The target is a CdiI immunity protein domain-containing protein from Roseospira.

Target sequence: MAAFPHLDQLFGGYLHQDFDAVHGSFEEAVADFARTDPSRVEPLRQEMTRFLAHYGADADAEYTRRYGGDIALAAPDETAAALFGEIDALLVAAR

Starting antibody Fv, with heavy (HC) and light (LC) chains each numbered sequentially: VH: QVQLQQSGAELVRPGTSVKISCKASGYTFTDYFMGWVKQRPGHGLEWIGDIIPRSGRTNYNEKFKGKATLTADTSSSTAYMQLSSLTSEDSAVYFCATGDEGIDYWGQGTTLTVSS VL: DIQMTQSSSSFSVSLGDRTTITCKASEDIFSNVAWFQQKPGNAPRLLISGASILQTGVPSRFSGSGSGKDYTLSITSLQTEDVATYYCQQDLTLPLTFGGGTKLEIK

Backbone model:
């Protein structure tokens, strides 16, 4: 039904739990995603918007289920929406 | 292995209601949304809506608001769709489906026939 | 709502040929397209997500492409088991919407 293939690629290949060792930083991992194949930037941005709209108040729980083993929401005020906003800004900057 | 088992075919009169069940097994029912899709004979597919079983949150296609009601029973791992005020336009095959990490699992379909 | 149009309702094709199925969205959907295969009596099966991402277990003769409003599913070297109806779906916005379907038949 609904799928998030570009989110899966981002977290599976770039923002996995070892991203610091491979990419140097969170910011550089996102930038490397965008530079490797720029055509996936806009689909990913739309997926983040759709994820938040589809899950609504359940978005943090669903993010944690899918991606929490890679990048956890660590503080009580960290949200999937805030994290996706940071990723979005980095994607725009890397264009 | 993931399995979605739907309730059997229904033959009903106009103006009545029906409740279709979708029993999930082989995965953690509360971890995934459950979607519902209508397919009329010889026609395409229409998304009705979905439910997140853990919270009961629903998203409806506006076309089906007032027609369809989605619920879930976490203790039995079963999702339900109730269709009300049935007309011949409601005659279709109805599927439940769940999506997870690019995996797409569907029930076998439930045929509903509304006849006068 | 975003309309998805599959202009051909059916094709007759020869085994081994290449076939393309097209889908047009009523507005730009930024590759938020899935393709499903459905055989008579069965539920749909997801083949392609994100316009071009082949799902696990789907034969490599299937591929997807497109951008903007225009998307295609391609089948190279058509096999007998590929006889089915194919649906596109946009998953950019709710409500999720499907194309009308394209049935492939063997000549």
């Amino acid at each position: 039904m609904a799928a998030f293939p570009h989110l899966d690629q981002l977290f599976g290949g770039y923002l996995h739990q070892d991203f610091d060792a491979v990419h140097g930083s969170f910011e550089e991992a996102v930038a490397d995603f965008a530079r490797t194949d720029p055509s996936r930037v806009e689909p990913l941005r739309q997926e983040m918007t759709r994820f938040l709209a589809h899950y609504g108040a359940d978005a943090d729980a669903e993010y944690t289920r899918r991606y929490g083993g890679d990048i956890a929401l660590a503080a009580p005020d960290e949200t999937a929406a805030a994290l996706f906003g940071e990723i979005d800004a980095l994607l725009v900057a890397a264009r | 292995q993931v399995q979605l088992q739907q309730s059997g075919a229904e033959l009903v009169r106009p103006g009545t209601s029906v409740k279709i069940s979708c029993k999930a097994s082989g995965y953690t029912f509360t971890d995934y949304f459950m979607g519902w899709v209508k397919q009329r004979p010889g026609h395409g597919l229409e998304w009705i809506g979905d439910i997140i079983p853990r919270s009961g949150r629903t998203n409806y296609n506006e076309k089906f608001k007032g027609k369809a009601t989605l619920t879930a029973d976490t203790s039995s791992s079963t999702a339900y769709m109730q269709l009300s005020s049935l007309t011949s336009e409601d005659s279709a095959v109805y599927f439940c489906a769940t999506g997870d990490e690019g995996i797409d699992y569907w029930g076998q379909g439930t045929t509903l026939t509304v006849s006068s | 709502d975003i309309q998805m149009t599959q202009s051909s309702s059916s094709f007759s094709v020869s085994l081994g040929d290449r076939t393309t199925i097209t889908c047009k969205a009523s507005e730009d959907i930024f590759s938020n397209v899935a393709w499903f295969q459905q055989k008579p009596g069965n539920a749909p099966r997801l083949l392609i997500s994100g316009a071009s991402i082949l799902q696990t277990g789907v034969p490599s003769r299937f591929s997807g492409s497109g951008s903007g409003k225009d998307y295609t599913l391609s089948i190279t070297s058509l096999q007998t088991e590929d006889v089915a109806t194919y649906y596109c779906q946009q998953d950019l916005t709710l409500p999720l919407t499907f194309g009308g379907g394209t049935k492939l038949e063997i000549k």

All structures and binding effects here come from computer prediction, not from experiments.

## Design 1: HC 33 and LC 91

With leucine in place of HC Phe33 and glutamate in place of LC Asp91, the antibody is predicted to bind more tightly. Leucine still touches target Tyr55 but leaves Met1. Glutamate gives up a salt bridge to target Arg50, keeps its backbone hydrogen bond there, and adds a bond to Met1's backbone. Neither swap can be credited alone. The pair becomes the reference, the best design so far.

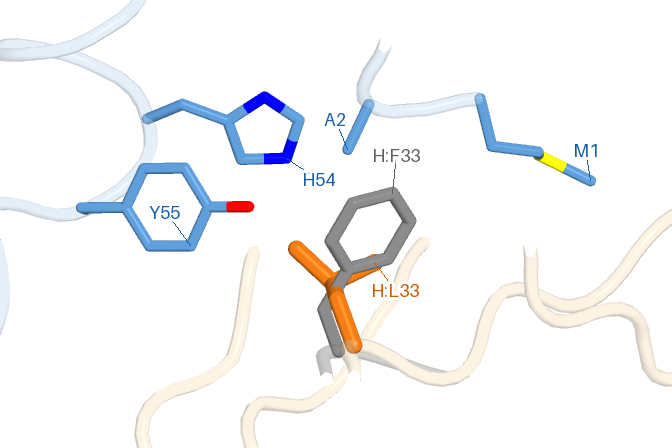
Leucine in place of HC Phe33 near target Met1 and Tyr55, with the old side chain gray, the new orange and target residues blue. The close-ups each come from a single predicted structure, whose polar contacts are dashed; only those that persist from model to model count as bonds in the text.

## Design 2: LC 30 and 92

Serine in place of LC Phe30, with tryptophan in place of LC Leu92, makes predicted binding weaker. The phenyl ring covers target Glu42, Pro43 and Gln46, whereas serine reaches only Pro43. Tryptophan adds a backbone hydrogen bond to Gln46, which may not repay the lost packing.

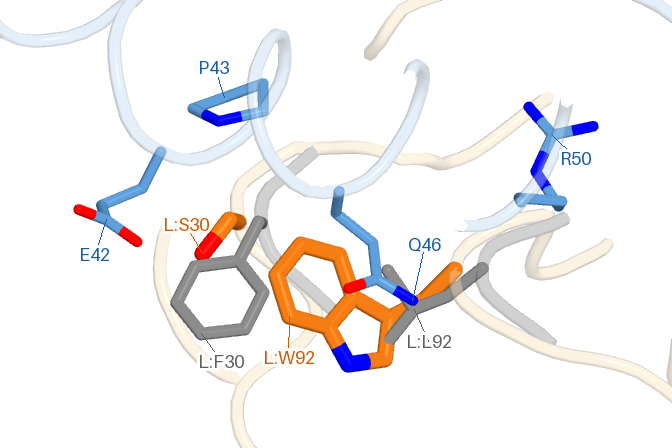
Serine at LC 30 and tryptophan at LC 92, with target Glu42, Pro43 and Gln46.

## Design 3: HC 33 and LC 32

Computed binding goes down with glycine in place of HC Leu33 and serine in place of LC Asn32. Glycine has no side chain to rest on target Tyr55, and serine loses asparagine's light contact around target Arg50. Shrinking both probably leaves gaps.

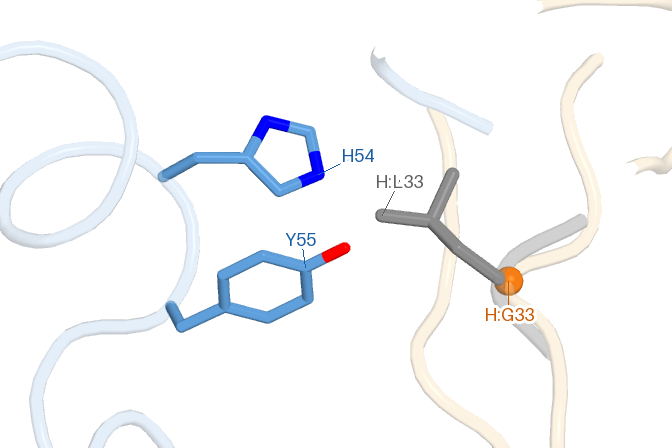
Glycine at HC 33, with target His54 and Tyr55.

## Design 4: HC 59

Leucine in place of HC Asn59 makes predicted affinity fall sharply. Asparagine hydrogen-bonds to the backbone of target His54, which leucine's side chain cannot do. The model finds no reliable binding arrangement, suggesting that this bond helps anchor the antibody.

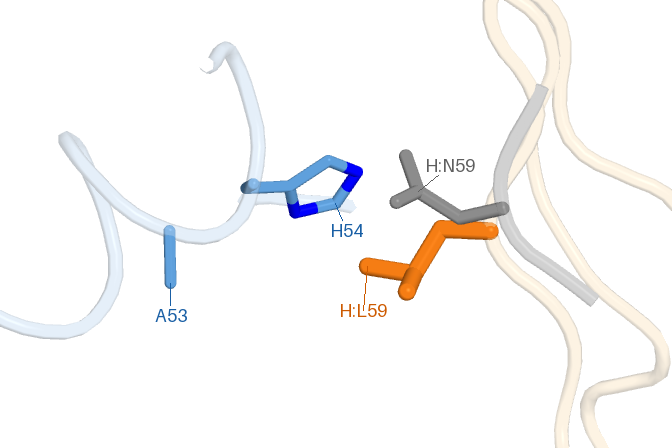
Leucine at HC 59, with target Ala53 and His54.

## Design 5: LC 53

Phenylalanine in place of LC Ile53 makes predicted affinity rise sharply. Isoleucine packs against target Pro5, while the ring extends across Pro5, His6 and Gln9. A broad, flat side chain seems to suit this helix surface. This design becomes the reference.

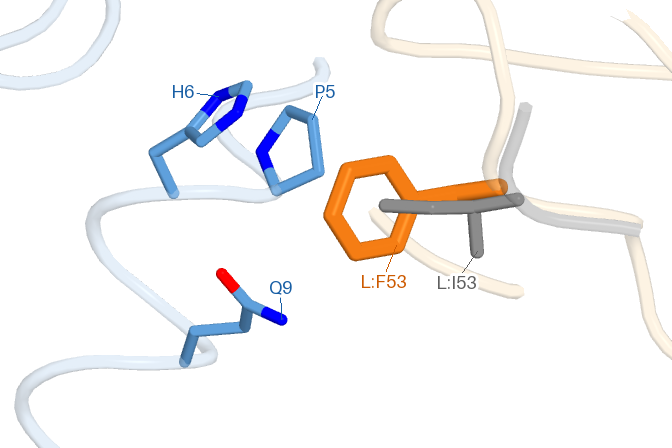
Phenylalanine at LC 53, with target Pro5, His6 and Gln9.

## Design 6: HC 103 and LC 91

Proline in place of HC Ile103 and aspartate in place of LC Glu91 leave computed binding about level. Proline sits more firmly against target Met1, and aspartate restores the salt bridge to target Arg50. The added contacts bring no net benefit, so the reference stays.

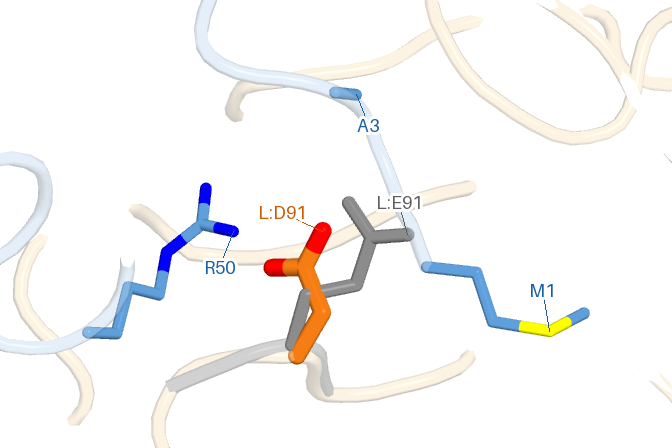
Aspartate at LC 91, with target Met1 and Arg50.

## Design 7: HC 32 and 59

With histidine in place of HC Tyr32 and tyrosine in place of HC Asn59, predicted binding is much weaker. The old residues pack against target Arg65 and bond to the backbone of target His54, respectively. The new pair yields no dependable complex. This echoes design 4, though histidine may contribute.

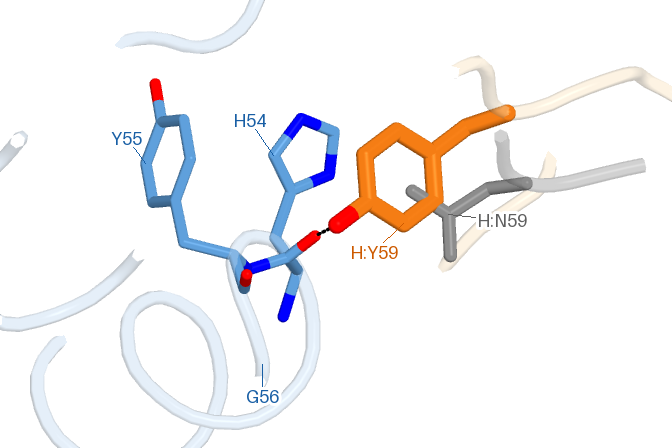
Tyrosine at HC 59, with target His54, Tyr55 and Gly56.

## Design 8: LC 30 and 53

The design with leucine in place of LC Phe30 and isoleucine in place of LC Phe53 is far inferior by the score. Leucine keeps target Glu42 and Gln46 and adds Pro43, but isoleucine merely grazes Pro5, abandoning His6 and Gln9. Given design 5, losing the ring at LC 53 is the likelier cause.

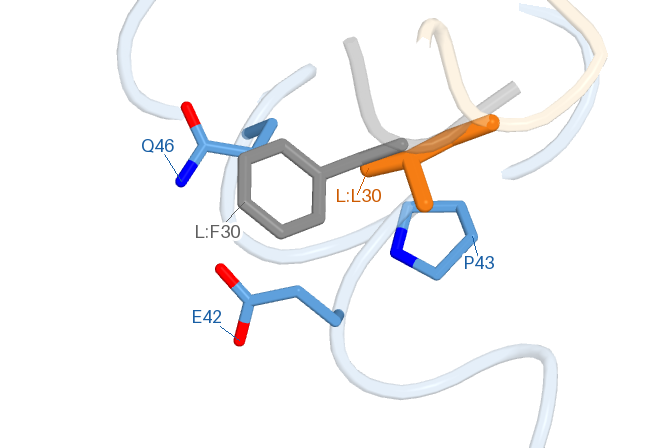
Leucine at LC 30, with target Glu42, Pro43 and Gln46.

## Design 9: HC 57

Tyrosine in place of HC Arg57 lowers predicted affinity. Arginine hydrogen-bonds to the backbone of target Ala53, His54 and Tyr55, while tyrosine only packs against Tyr55 and Gly56. A target helix ends here, and its exposed carbonyls probably favor a positively charged hydrogen-bond donor.

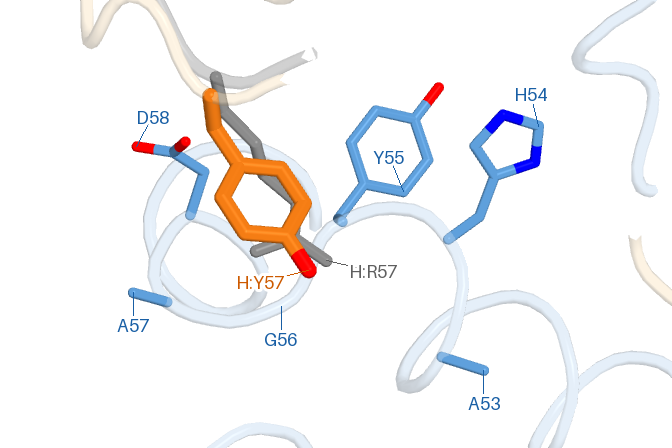
Tyrosine at HC 57, with target Ala53 through Asp58.

## Design 10: HC 59 and LC 30

Computed binding goes down steeply with aspartate in place of HC Asn59 and leucine in place of LC Phe30. No convincing complex is predicted, so neither swap can be judged from new contacts. Aspartate matches asparagine's shape but lacks its amide donor, plausibly needed for the backbone of target His54. Leucine's share is unresolved.

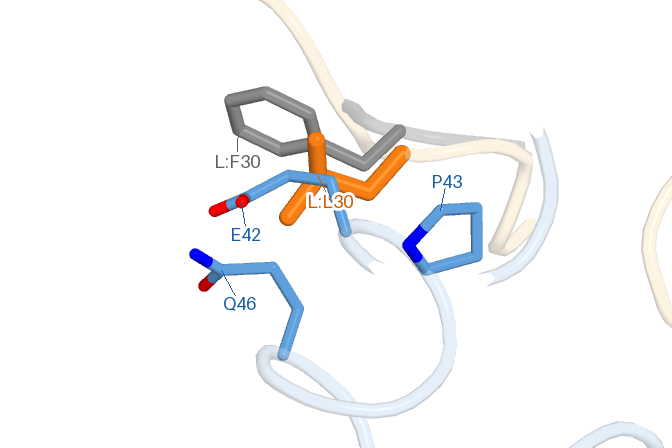
Leucine at LC 30, laid onto the earlier design's pose, with target Glu42, Pro43 and Gln46.

## Design 11: HC 99 and 104

Given isoleucine in place of HC Gly99 and tyrosine in place of HC Asp104, the antibody is predicted to bind much more weakly. Glycine only brushes target Ala2, and aspartate has no stable contact. Both replacements pack against target Met1, and tyrosine bonds to its backbone. Meanwhile, HC Asp100 loses its salt bridge to target Arg65, and HC Tyr32 gains a hydrogen bond there. The bulk may disturb the HC loop, but the contacts give no clear explanation.

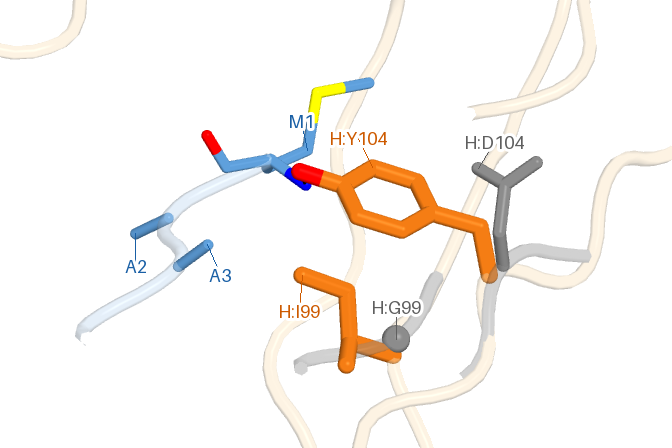
Isoleucine at HC 99 and tyrosine at HC 104, with target Met1, Ala2 and Ala3.

## Design 12: HC 33

With tryptophan in place of HC Leu33, predicted binding is weaker. Leucine, here modelled against target Ala2 and His54, gives way to a ring touching Met1, His54 and Tyr55. The site may be too cramped for so large a side chain.

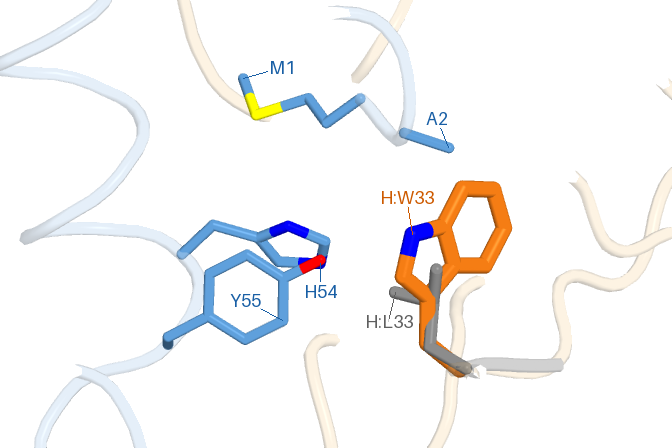
Tryptophan at HC 33, with target Met1, Ala2, His54 and Tyr55.

## Design 13: HC 59 and 99

Glycine in place of HC Asn59, with aspartate in place of HC Gly99, sends computed binding far down. Aspartate skims target Ala2 much as glycine does. At HC 59 the bond to target His54 disappears, and nearby HC Arg57 loses its bonds to target Ala53 and Tyr55. Asparagine may therefore help hold its neighbor in position.

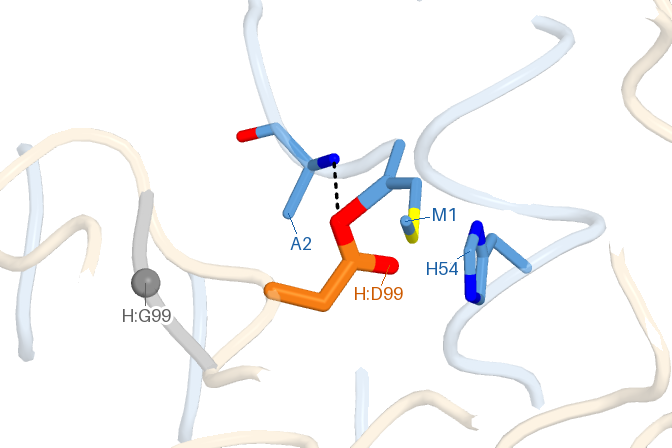
Aspartate at HC 99, with the old binder laid onto the new pose, near target Met1, Ala2 and His54.

## Design 14: HC 103 and LC 91

Predicted affinity is essentially unchanged by leucine in place of HC Ile103 and aspartate in place of LC Glu91. Aspartate again forms the salt bridge to target Arg50, and both new residues engage target Met1, as do HC Leu33, Trp47 and Asp50. A chain end is often mobile, which may limit the value of these contacts. The reference is kept.

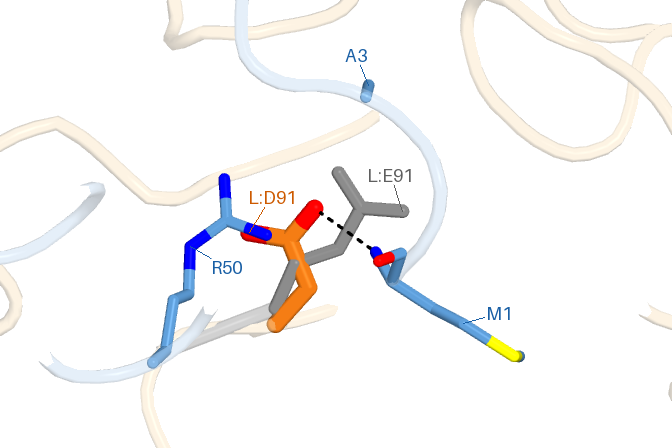
Aspartate at LC 91, with target Met1, Ala3 and Arg50.

## Design 15: HC 101 and LC 32

Methionine in place of HC Glu101 and glutamate in place of LC Asn32 make predicted binding much weaker. Methionine removes a negative charge near target Asp8 but trades packing on Pro5 and Asp8 for Ala3. Glutamate turns asparagine's hydrogen bond with target Arg50 into a salt bridge, yet presses against the like-charged Glu47. Either that repulsion or the lost packing could be responsible.

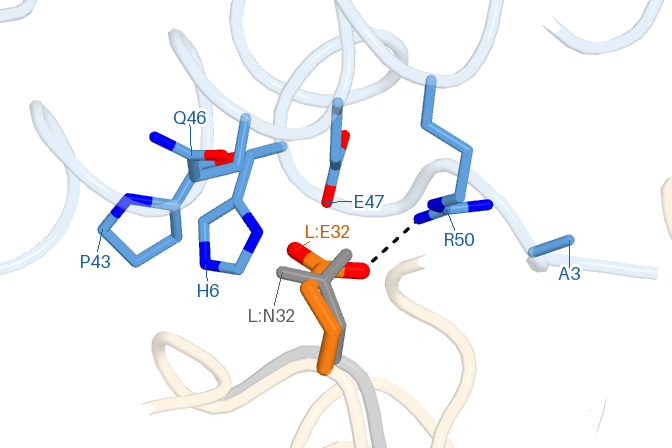
Glutamate at LC 32, with target Gln46, Glu47 and Arg50.

## Design 16: HC 99 and LC 49

Glutamate in place of HC Gly99 and threonine in place of LC Ser49 make predicted binding stronger. Glutamate lightly touches target Met1 through Ala3. Threonine, a framework residue one methyl larger than serine, firms up a faint contact with target Ala3. HC Glu101 no longer sits close to target Asp8, and HC Asp100 loses its salt bridge to Arg65. Both changes also occur in design 11, so they cannot alone explain either result. The pair enters the reference, with neither swap tested separately.

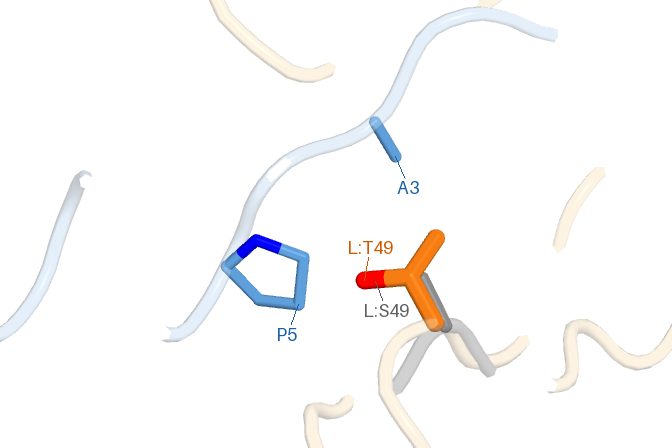
Threonine at LC 49, with target Ala3 and Pro5.

## Design 17: HC 33 and LC 53

With proline in place of HC Leu33 and leucine in place of LC Phe53, predicted affinity falls steeply. Proline retains contact with target Tyr55, though HC Asp50 stops packing against target His54. Leucine loses target His6 and only skims Pro5 and Gln9. This again points to the ring, although proline may add to the loss.

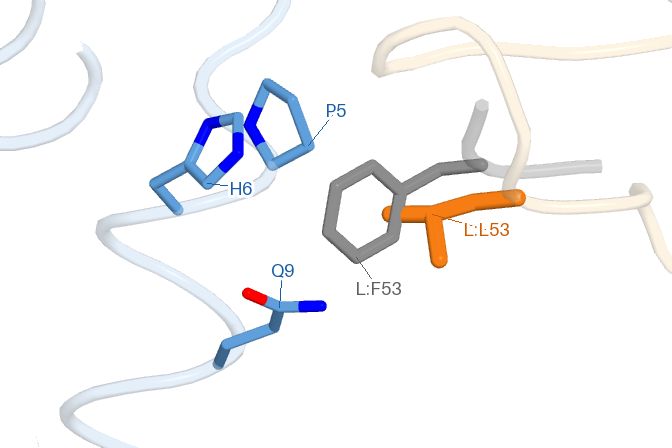
Leucine at LC 53, with target Pro5, His6 and Gln9.

## What the predictions favor

Design 16 is the best overall and is predicted to bind much more tightly than the starting antibody. It carries HC Leu33 and Glu99, and LC Thr49, Phe53 and Glu91.

Final sequence: VH: QVQLQQSGAELVRPGTSVKISCKASGYTFTDYLMGWVKQRPGHGLEWIGDIIPRSGRTNYNEKFKGKATLTADTSSSTAYMQLSSLTSEDSAVYFCATEDEGIDYWGQGTTLTVSS VL: DIQMTQSSSSFSVSLGDRTTITCKASEDIFSNVAWFQQKPGNAPRLLITGASFLQTGVPSRFSGSGSGKDYTLSITSLQTEDVATYYCQQELTLPLTFGGGTKLEIK

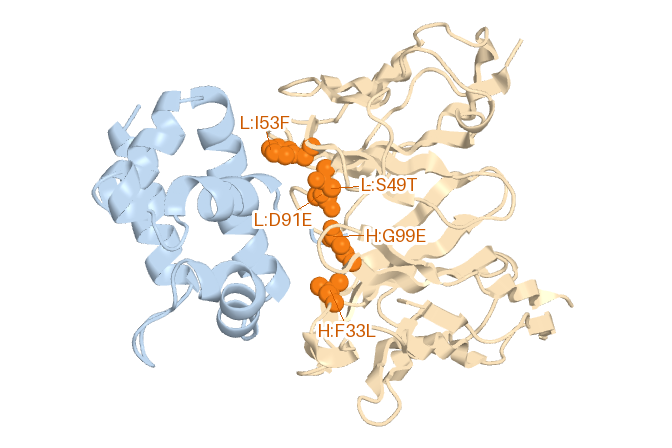
The final complex, with the target pale blue, the binder pale orange and side chains that differ from the start as orange spheres.

The predictions favor hydrogen-bond donors facing the backbone of target Ala53 to Tyr55, supplied by HC Asn59 and Arg57. Every design replacing either fares worse. Beside them, a medium hydrophobic side chain at HC 33 suits target Tyr55. HC Asp50 and Ser55 also bond to target His54 and Asp58, and HC Asp31 and Tyr32 rest against Arg65, though none is tested alone.

On the light chain, the clearest preference is an aromatic ring at LC 53 over target Pro5, His6 and Gln9. More tentatively, the predictions favor keeping LC Phe30 against target Glu42 and Gln46, and a neutral amide at LC 32 near Arg50. Either acidic residue seems acceptable at LC 91.

They argue against shrinking the ring at LC 53, putting tryptophan at HC 33 and, less certainly, placing negative charge beside target Glu47. Extra contacts with target Met1 or extra salt bridges to Arg50 do not reliably improve predicted binding.